Designing a nanobody against a Neolewinella thioredoxin family protein

The target is a thioredoxin family protein from Neolewinella, possibly a single domain of it, and the binder is a 113-residue nanobody.

Target sequence: MSHLSEHKSLSDSSLNLWLNQSDQQLVLVVFKADWAGGVAILKGFIDKILIEMPGVQVYWVDVESNKDLSLSFGINQIPSIIMLRDHEVVDHINGILPRRKLSARMARHL

Starting nanobody: QVQLVESGGGLVQPGRSLRLSCAASGYPVHLFYMAWYRQAPGKQRELVASITALGSTDYADSVKGRFTISRDNGKNTVYLQMNSLKPEDTAVYYCNVGLGSYWGQGTQVTVSS

Computed backbone of the complex, before any changes:
């Protein structure tokens, strides 16, 4: 059972957890909001990709509950994706890419 | 948590250069969207320059070609190199993390003949 879980209220300790996990595997941090369209489409794409790419951790972050963290990463479009690997931001995607393009972007940083 | 300390401001003649520094503590500057803003008397604070975690930069039209934002991850510091300074650049300059989440105290830049 995998917990690719949302954090309703995040702190600096959540960021540290993601960075530490990024030493072992690609981490996606996906920023969402109830008022933003397209989140369900993106979730569907990610779910399908993870079937073929099981070594990726995905965290969903609600920007209304995590304003400081989302602003710190420069999130100004919802949804957006930050990819972390080896304690670095390795990609930043604004909006929704087609599934094949998203998969290709993720594969570069495995 | 995050603390930002600006330095490098001062009084200079038009046409001269200054380099502003923003020393950060708390989180590595390479993970975050970092920016310099300025506020002149009687005006709203305006974005001057920004740099993303991936290294992309952006500038206000009024400073393009004259100002350069950069960072040194080893010193956890962000810089604003300001060349060909004009009286219109006179303002308090603020370092910022993340679209307004954390601000420094500001450093005064005065360009006067």
């Amino acid at each position: 059972m995998s917990h690719l879980s949302e954090h309703k209220s995040l702190s600096d300790s959540s960021l540290n957890l993601w960075l530490n996990q990024s030493d072992q595997q690609l981490v996606l941090v996906v920023f969402k909001a109830d008022w933003a369209g397209g989140v369900a489409i993106l979730k569907g794409f990610i779910d399908k990709i993870l079937i073929e790419m099981p070594g990726v951790q995905v965290y969903w972050v609600d920007v209304e509950s995590n304003k400081d963290l989302s602003l710190s990463f420069g999130i100004n479009q919802i949804p957006s994706i930050i990819m972390l690997r080896d304690h670095e931001v390795v990609d930043h995607i604004n909006g929704i890419l087609p599934r094949r393009k998203l998969s290709a972007r993720m594969a570069r940083h495995l | 948590q995050v603390q930002l300390v600006e330095s490098g401001g001062g009084l200079v003649q038009p046409g001269r250069s200054l380099r502003l520094s923003c020393a950060a503590s708390g989180y590595p500057v390479h993970l975050f969207y970092m920016a310099w803003y300025r506020q002149a008397p009687g005006k709203q604070r305006e974005l001057v320059a920004s740099i993303t975690a991936l290294g992309s930069t952006d500038y206000a039209d009024s400073v393009k070609g004259r100002f350069t934002i950069s960072r040194d991850n080893g010193k956890n510091t962000v810089y604003l190199q300001m060349n060909s300074l004009k009286p219109e650049d006179t303002a308090v300059y603020y370092c910022n993390v993340g679209l307004g989440s954390y601000w420094g105290q500001g450093t005064q830049v005065t360009v006067s003949s």

Both chains are numbered sequentially, with no antibody numbering scheme. The site on the target takes in a helical patch (Leu15, Leu19, Asp68, Leu71, Ser72, Phe73), a strand running from Glu88 to His92, and nearby loop residues including Leu10, Gly74 and His87. All structures here, and all gains, losses and ties, are computed estimates rather than measurements.

Each mutant is built on the current lead, the best design so far, and compared with it. Substitutions are always in the nanobody.

1. In the starting design, Leu31 in CDR1 rests against target Leu19 and Glu88, while Ser101 in CDR3 only grazes target Asp68, Leu71 and Ser72. How does Leu31Val/Ser101Val stack up against the starting design on predicted binding? Result: Ahead of it, and it becomes the current lead. Val31 shifts to target Phe73 and Val89, Val101 settles against target Asp68 and Leu71, and binder Leu99 gains a backbone-to-backbone hydrogen bond with target Leu71. A branched, nonpolar group at 101 plausibly covers Leu71 better than serine does, but this mutant alone cannot assign the credit to either substitution.

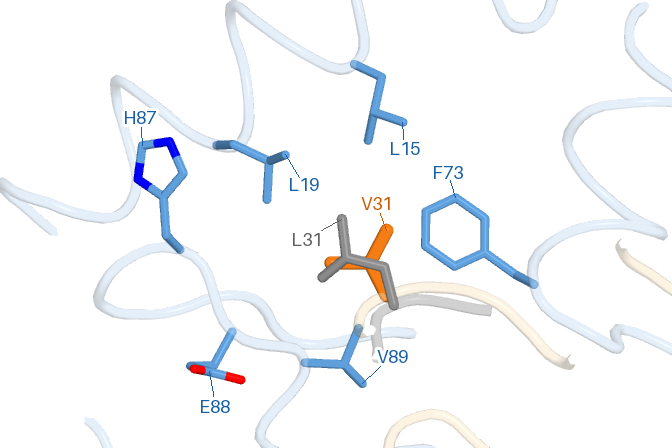
Leu31Val, with the old side chain in gray, the new one in orange, and target Leu15, Leu19, Phe73, His87, Glu88 and Val89 in blue. Throughout, dashed lines are the polar contacts of just the one model drawn; only those that persist from model to model count as bonds in the text.

2. Val97, at the base of CDR3, lies against target Ser72. What is the expected binding outcome of Val97Gly? Result: Probably improved binding, so the substitution is carried forward. Gly97 has no lasting contact of its own, but CDR1 rearranges. Binder Tyr27 moves from target Leu15 to Ser72, Phe32 picks up target Leu69, and His30 stops packing against target Glu88. Removing the valine may make room around Ser72 for the tyrosine.

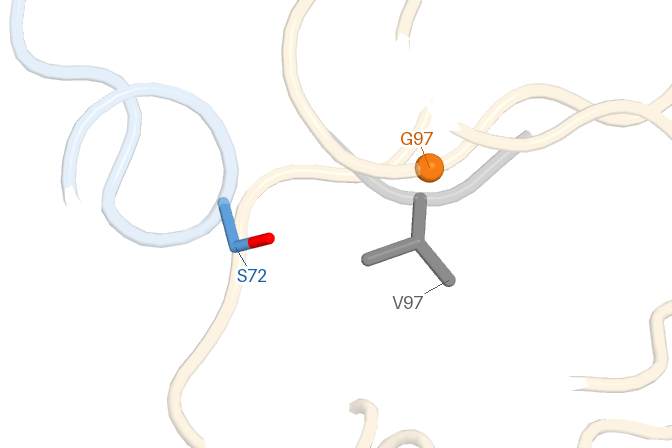
Val97Gly, shown with target Ser72.

3. Gly26 in CDR1 has no consistent contact with the target, and Gly98 in CDR3 just brushes target Leu71 and Ser72. Does Gly26His/Gly98His affect predicted binding? Result: It seems to: binding is predicted to weaken sharply, and the current lead stays. The mutant cannot be placed on the target with confidence. Either ring could crowd its surroundings or disturb a backbone shape that depends on glycine. Position 98 lies at the interface and is the likelier suspect, though the pair does not settle it.

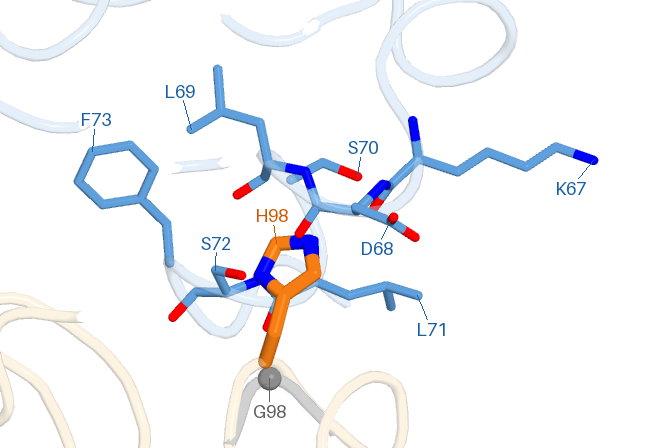
Gly98His, laid onto the earlier design's pose beside target Lys67 through Phe73.

4. Tyr27 in CDR1 now leans on target Ser72. What does Tyr27Gly do to predicted binding? Result: It weakens it, and the substitution is dropped. Gly27 makes no lasting contact. Binder Pro28 and Val31 gain contacts with target Leu19 and Phe73, respectively, but Phe32 loses target Leu69 and Phe73. The tyrosine ring probably helps seat the loop as well as supplying a contact itself.

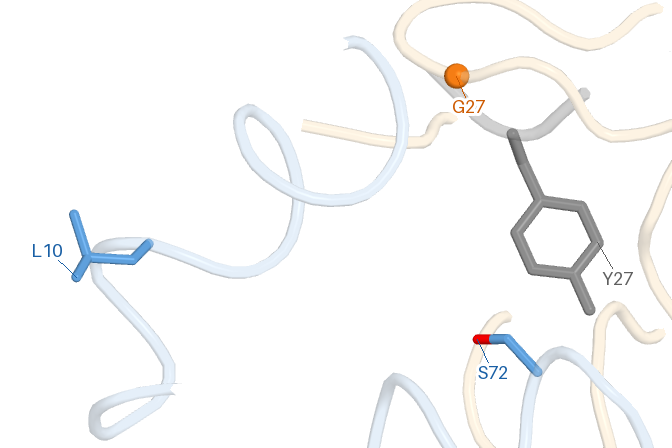
Tyr27Gly, shown with target Leu10 and Ser72.

5. In the current lead, Val31 packs against target Val89. Should Val31Leu, which restores the starting residue, be considered a predicted downgrade? Result: No, an upgrade, and it becomes the current lead. Leu31 reaches target Leu15, Leu19, Glu88 and Val89, and binder Tyr27 gains a hydrogen bond to target Ser72. The longer side chain appears to bridge the helical leucines and the strand where valine falls short. This suggests that the first mutant's gain came from Ser101Val, although position 97 has changed in the meantime.

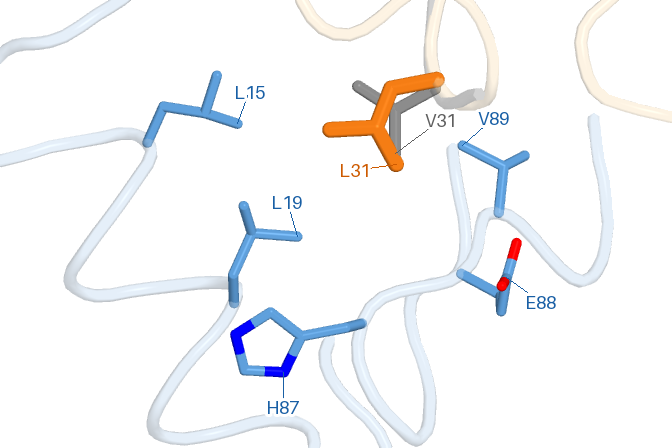
Val31Leu, shown with target Leu15, Leu19, His87, Glu88 and Val89.

6. Gly98 still makes only glancing contact with target Leu71 and Ser72. How does Gly98His on its own compare with the current lead on predicted binding? Result: Far behind it. Again no reliable binding arrangement emerges, so this substitution can account for the third mutant's outcome without Gly26His. The likely explanation is that CDR3 passes too close to the helix to fit a ring, or needs a conformation that glycine allows. A light contact does not necessarily mean spare room.

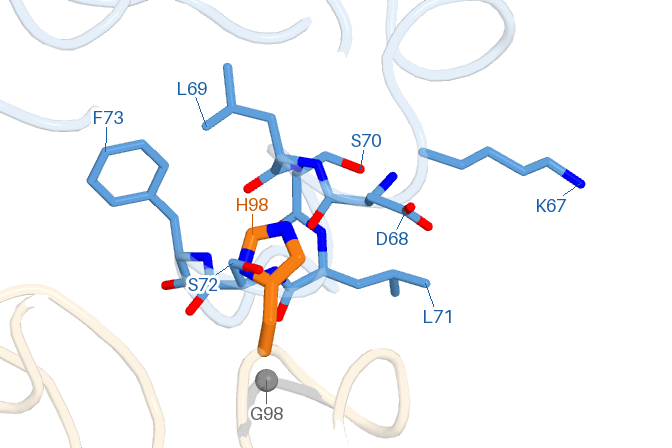
Gly98His, laid onto the earlier design's pose near target Asp68, Leu71, Ser72 and their neighbors.

7. Phe32 in CDR1 nestles against target Leu15, Ser72 and Phe73, while Tyr102 in CDR3 skims target Asp68 and Ser72. What binding outcome is expected from Phe32Trp/Tyr102Trp? Result: Probably much diminished binding, and neither substitution is kept. The model finds no convincing placement for this mutant. Tryptophan may be too large for the space that phenylalanine fills, but a penalty at 102 cannot be excluded.

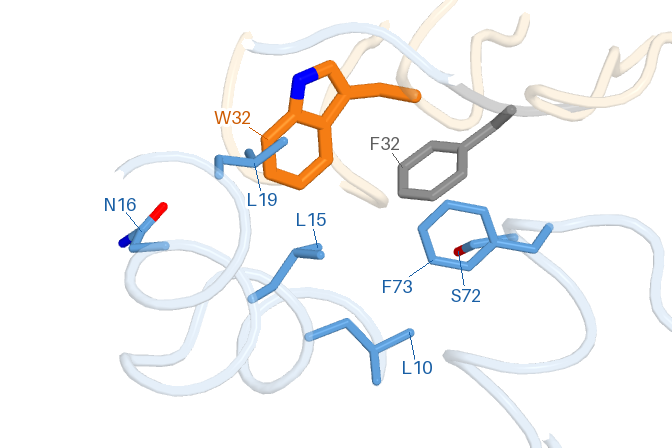
Phe32Trp, shown with target Leu10, Leu15, Asn16, Leu19, Ser72 and Phe73.

8. His30 in CDR1 hydrogen-bonds to the backbone of target His87, and Leu54 in CDR2 lies along target Val89, Val90 and Asp91. Does His30Ser/Leu54Lys change how the nanobody is predicted to bind? Result: It seems to: modelled binding weakens greatly, and the current lead stands. The mutant has no dependable position on the target. Serine may be too short to make the hydrogen bond, and lysine brings a charge next to two valines. Either or both could be responsible.

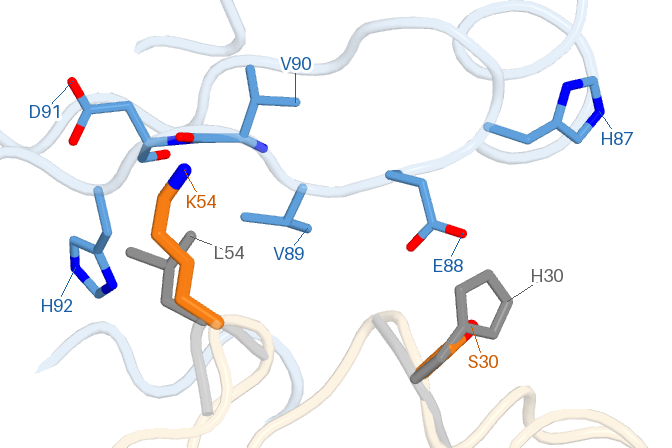
Leu54Lys and His30Ser, laid onto the earlier design's pose along target His87 through His92.

9. Tyr27 now touches target Leu10 and Ser72 and hydrogen-bonds to the latter. What does Tyr27Leu do to computed binding? Result: It weakens it severely, and tyrosine stays. Leu27 keeps only a faint contact with Leu10 and none with Ser72. Taken with the glycine mutant, this suggests that a nonpolar side chain is not enough, and that the position needs tyrosine's reach and hydrogen-bonding ability.

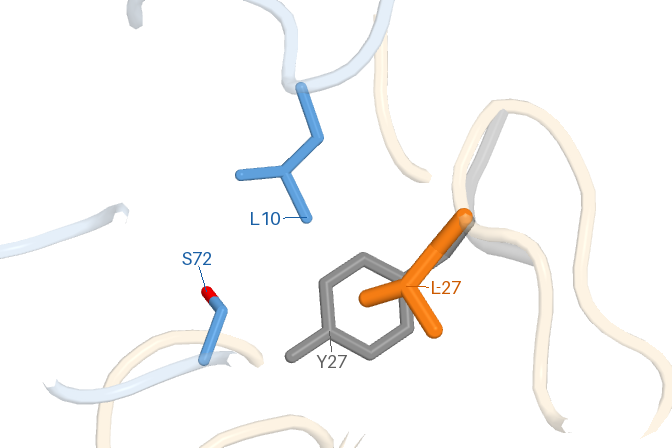
Tyr27Leu, shown with target Leu10 and Ser72.

10. Val101 sits against target Asp68 and Leu71. Is Val101Ser, a return to the starting residue, a predicted downgrade from the current lead? Result: Yes, a large one, so valine is retained. Ser101 only grazes Asp68, and two hydrogen bonds disappear: binder Tyr27 to target Ser72, and the backbone bond from binder Leu99 to target Leu71. This isolates the value of Val101, whose packing probably holds CDR3 against the helix and supports the neighboring bonds.

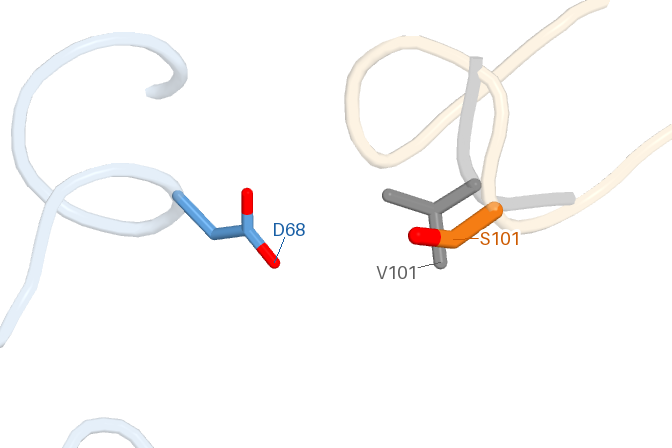
Val101Ser beside target Asp68, with the old binder laid onto the new pose.

11. Leu99 in CDR3 packs against target Leu71 and Gly74, and its backbone hydrogen-bonds to that of Leu71. How does Leu99Arg stack up against the current lead in the binding prediction? Result: Far behind it, and it is set aside. No trustworthy complex is predicted. Arginine has the same backbone groups to offer, so the trouble probably lies in putting a long, charged side chain on a largely nonpolar patch.

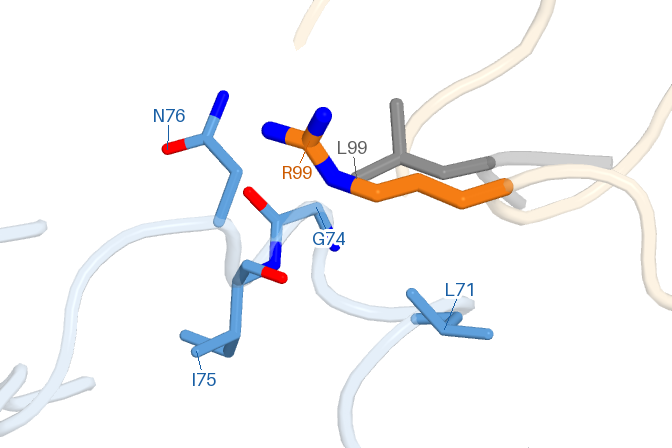
Leu99Arg, laid onto the earlier design's pose near target Leu71, Gly74, Ile75 and Asn76.

12. Tyr33 in CDR1 forms a backbone-to-backbone hydrogen bond with target Ser72, and Val101 contacts target Asp68 and Leu71. What is the expected effect of Tyr33Thr/Val101Arg on binding? Result: Probably a steep loss, and the current lead is unchanged. The mutant's position on the target is left uncertain, so there is no evidence of a salt bridge from Arg101 to Asp68. Arginine may sacrifice valine's compact fit, and threonine may alter the support for the backbone bond, but their effects cannot be separated.

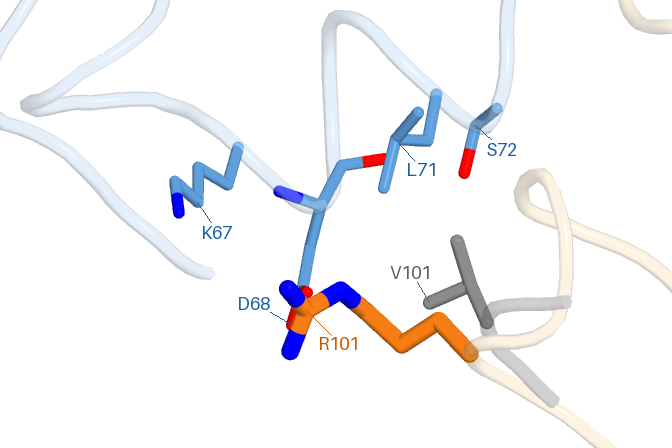
Val101Arg, laid onto the earlier design's pose near target Lys67, Asp68, Leu71 and Ser72.

13. Leu99 meets target Leu71 and Gly74 and shares a backbone hydrogen bond with Leu71. Does Leu99Gly affect modelled binding? Result: It seems to: predicted binding falls greatly, and leucine stays. Gly99 hardly reaches Leu71, the hydrogen bond is gone, and binder Val101 loses target Asp68. With both arginine and glycine faring poorly, leucine's nonpolar bulk appears to anchor the loop and keep its backbone in place.

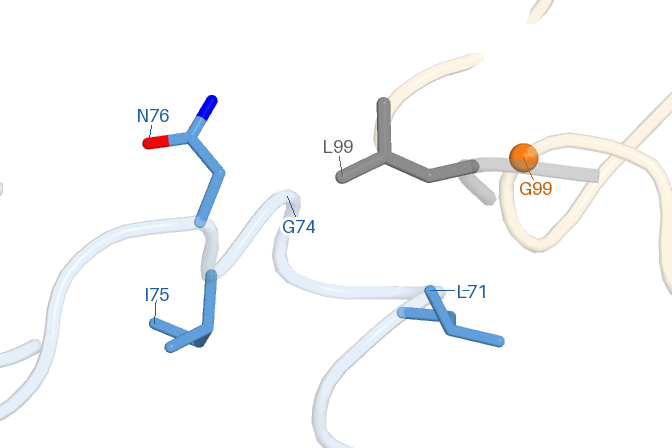
Leu99Gly, shown with target Leu71, Gly74, Ile75 and Asn76.

14. Val29 in CDR1 has no regular contact with the target, while His30 hydrogen-bonds to the backbone of target His87. What does Val29Phe/His30Ser do to expected binding? Result: It weakens it greatly, and the pair is discarded. Phe29 finds no lasting contact, and Ser30 merely brushes His87. Binder Pro28 and Tyr33 gain target Leu10 and Gly74, respectively, but Tyr27 loses Ser72 altogether and Phe32 loses Leu15. CDR1 appears to shift, whether from the added bulk or the missing hydrogen bond. Both His30Ser mutants fare poorly, but neither tests it alone.

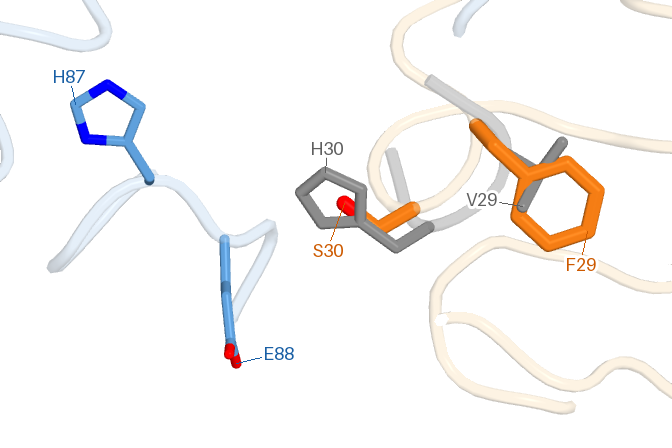
His30Ser and Val29Phe, shown with target His87 and Glu88.

15. Tyr27 spans target Leu10 and Ser72, with a hydrogen bond to the serine. Should Tyr27Ser count as a predicted downgrade? Result: Yes, a large one, and it is not kept. Ser27 is left with a marginal contact to target Leu15, and binder Leu99 loses its backbone bond to target Leu71. A hydroxyl on a short side chain seems no better a replacement than leucine's bulk. All three replacements fit the idea that this position needs both length and a polar tip.

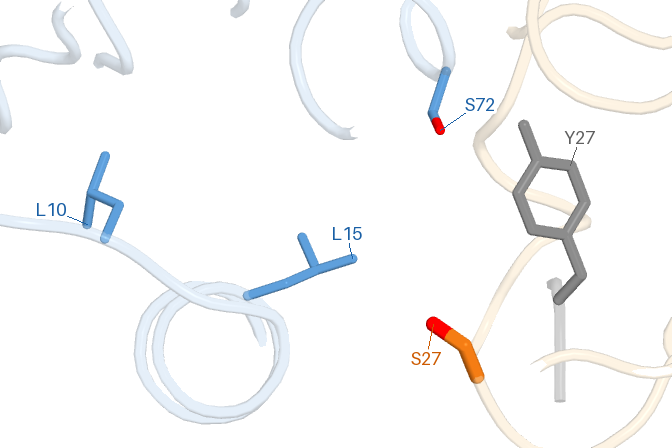
Tyr27Ser, shown with target Leu10, Leu15 and Ser72.

16. Leu54 covers target Val89, Val90 and Asp91. How does Leu54Arg compare with the current lead on predicted binding? Result: Far behind it, so leucine remains. The model cannot settle on a bound arrangement. As with the mutant containing Leu54Lys, a positive charge near Asp91 brings no evident benefit. Leucine probably suits this spot because it packs against the strand's valines without burying a charge.

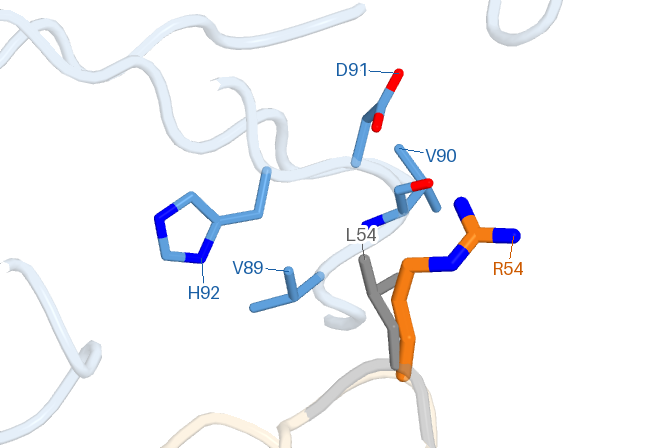
Leu54Arg, laid onto the earlier design's pose along target Val89, Val90, Asp91 and His92.

The best design overall is the fifth mutant. It differs from the start only by Val97Gly/Ser101Val, since position 31 returns to leucine. It is predicted to bind far better than the starting nanobody, and its interface is modelled with confidence.

Final nanobody: QVQLVESGGGLVQPGRSLRLSCAASGYPVHLFYMAWYRQAPGKQRELVASITALGSTDYADSVKGRFTISRDNGKNTVYLQMNSLKPEDTAVYYCNGGLGVYWGQGTQVTVSS

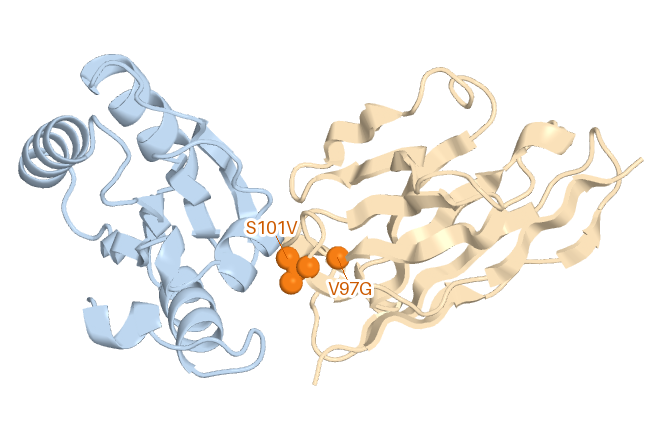
The whole final complex, with the target in pale blue, the nanobody in pale orange and the side chains that differ from the start as orange spheres.

For this target, the predictions favor nonpolar packing and a few well-placed hydrogen bonds, centered on target Leu71 and Ser72. In CDR3, they favor leucine at 99 and a compact, branched valine at 101 against Leu71. Glycine is preferred to valine at 97 and to histidine at 98. In CDR1, they favor tyrosine at 27, long enough to hydrogen-bond to target Ser72, and leucine at 31 to span target Leu15, Leu19 and Val89. In CDR2, leucine at 54 lies along the target strand, with Ala53 beside it on Val89.

The favored design also keeps Phe32 against target Leu15, Ser72 and Phe73, and the hydrogen bonds from His30 to the backbone of target His87 and from the Tyr33 backbone to that of Ser72. The evidence for these three is weaker, because each is changed only in a pair.

The predictions argue against trimming the side chains at 27, 31, 99 or 101, adding bulk at 98, or placing arginine at 54 or 99. Target Asp68 and Asp91 may look like partners for a positive charge, but every mutant that adds one nearby is predicted to bind far worse.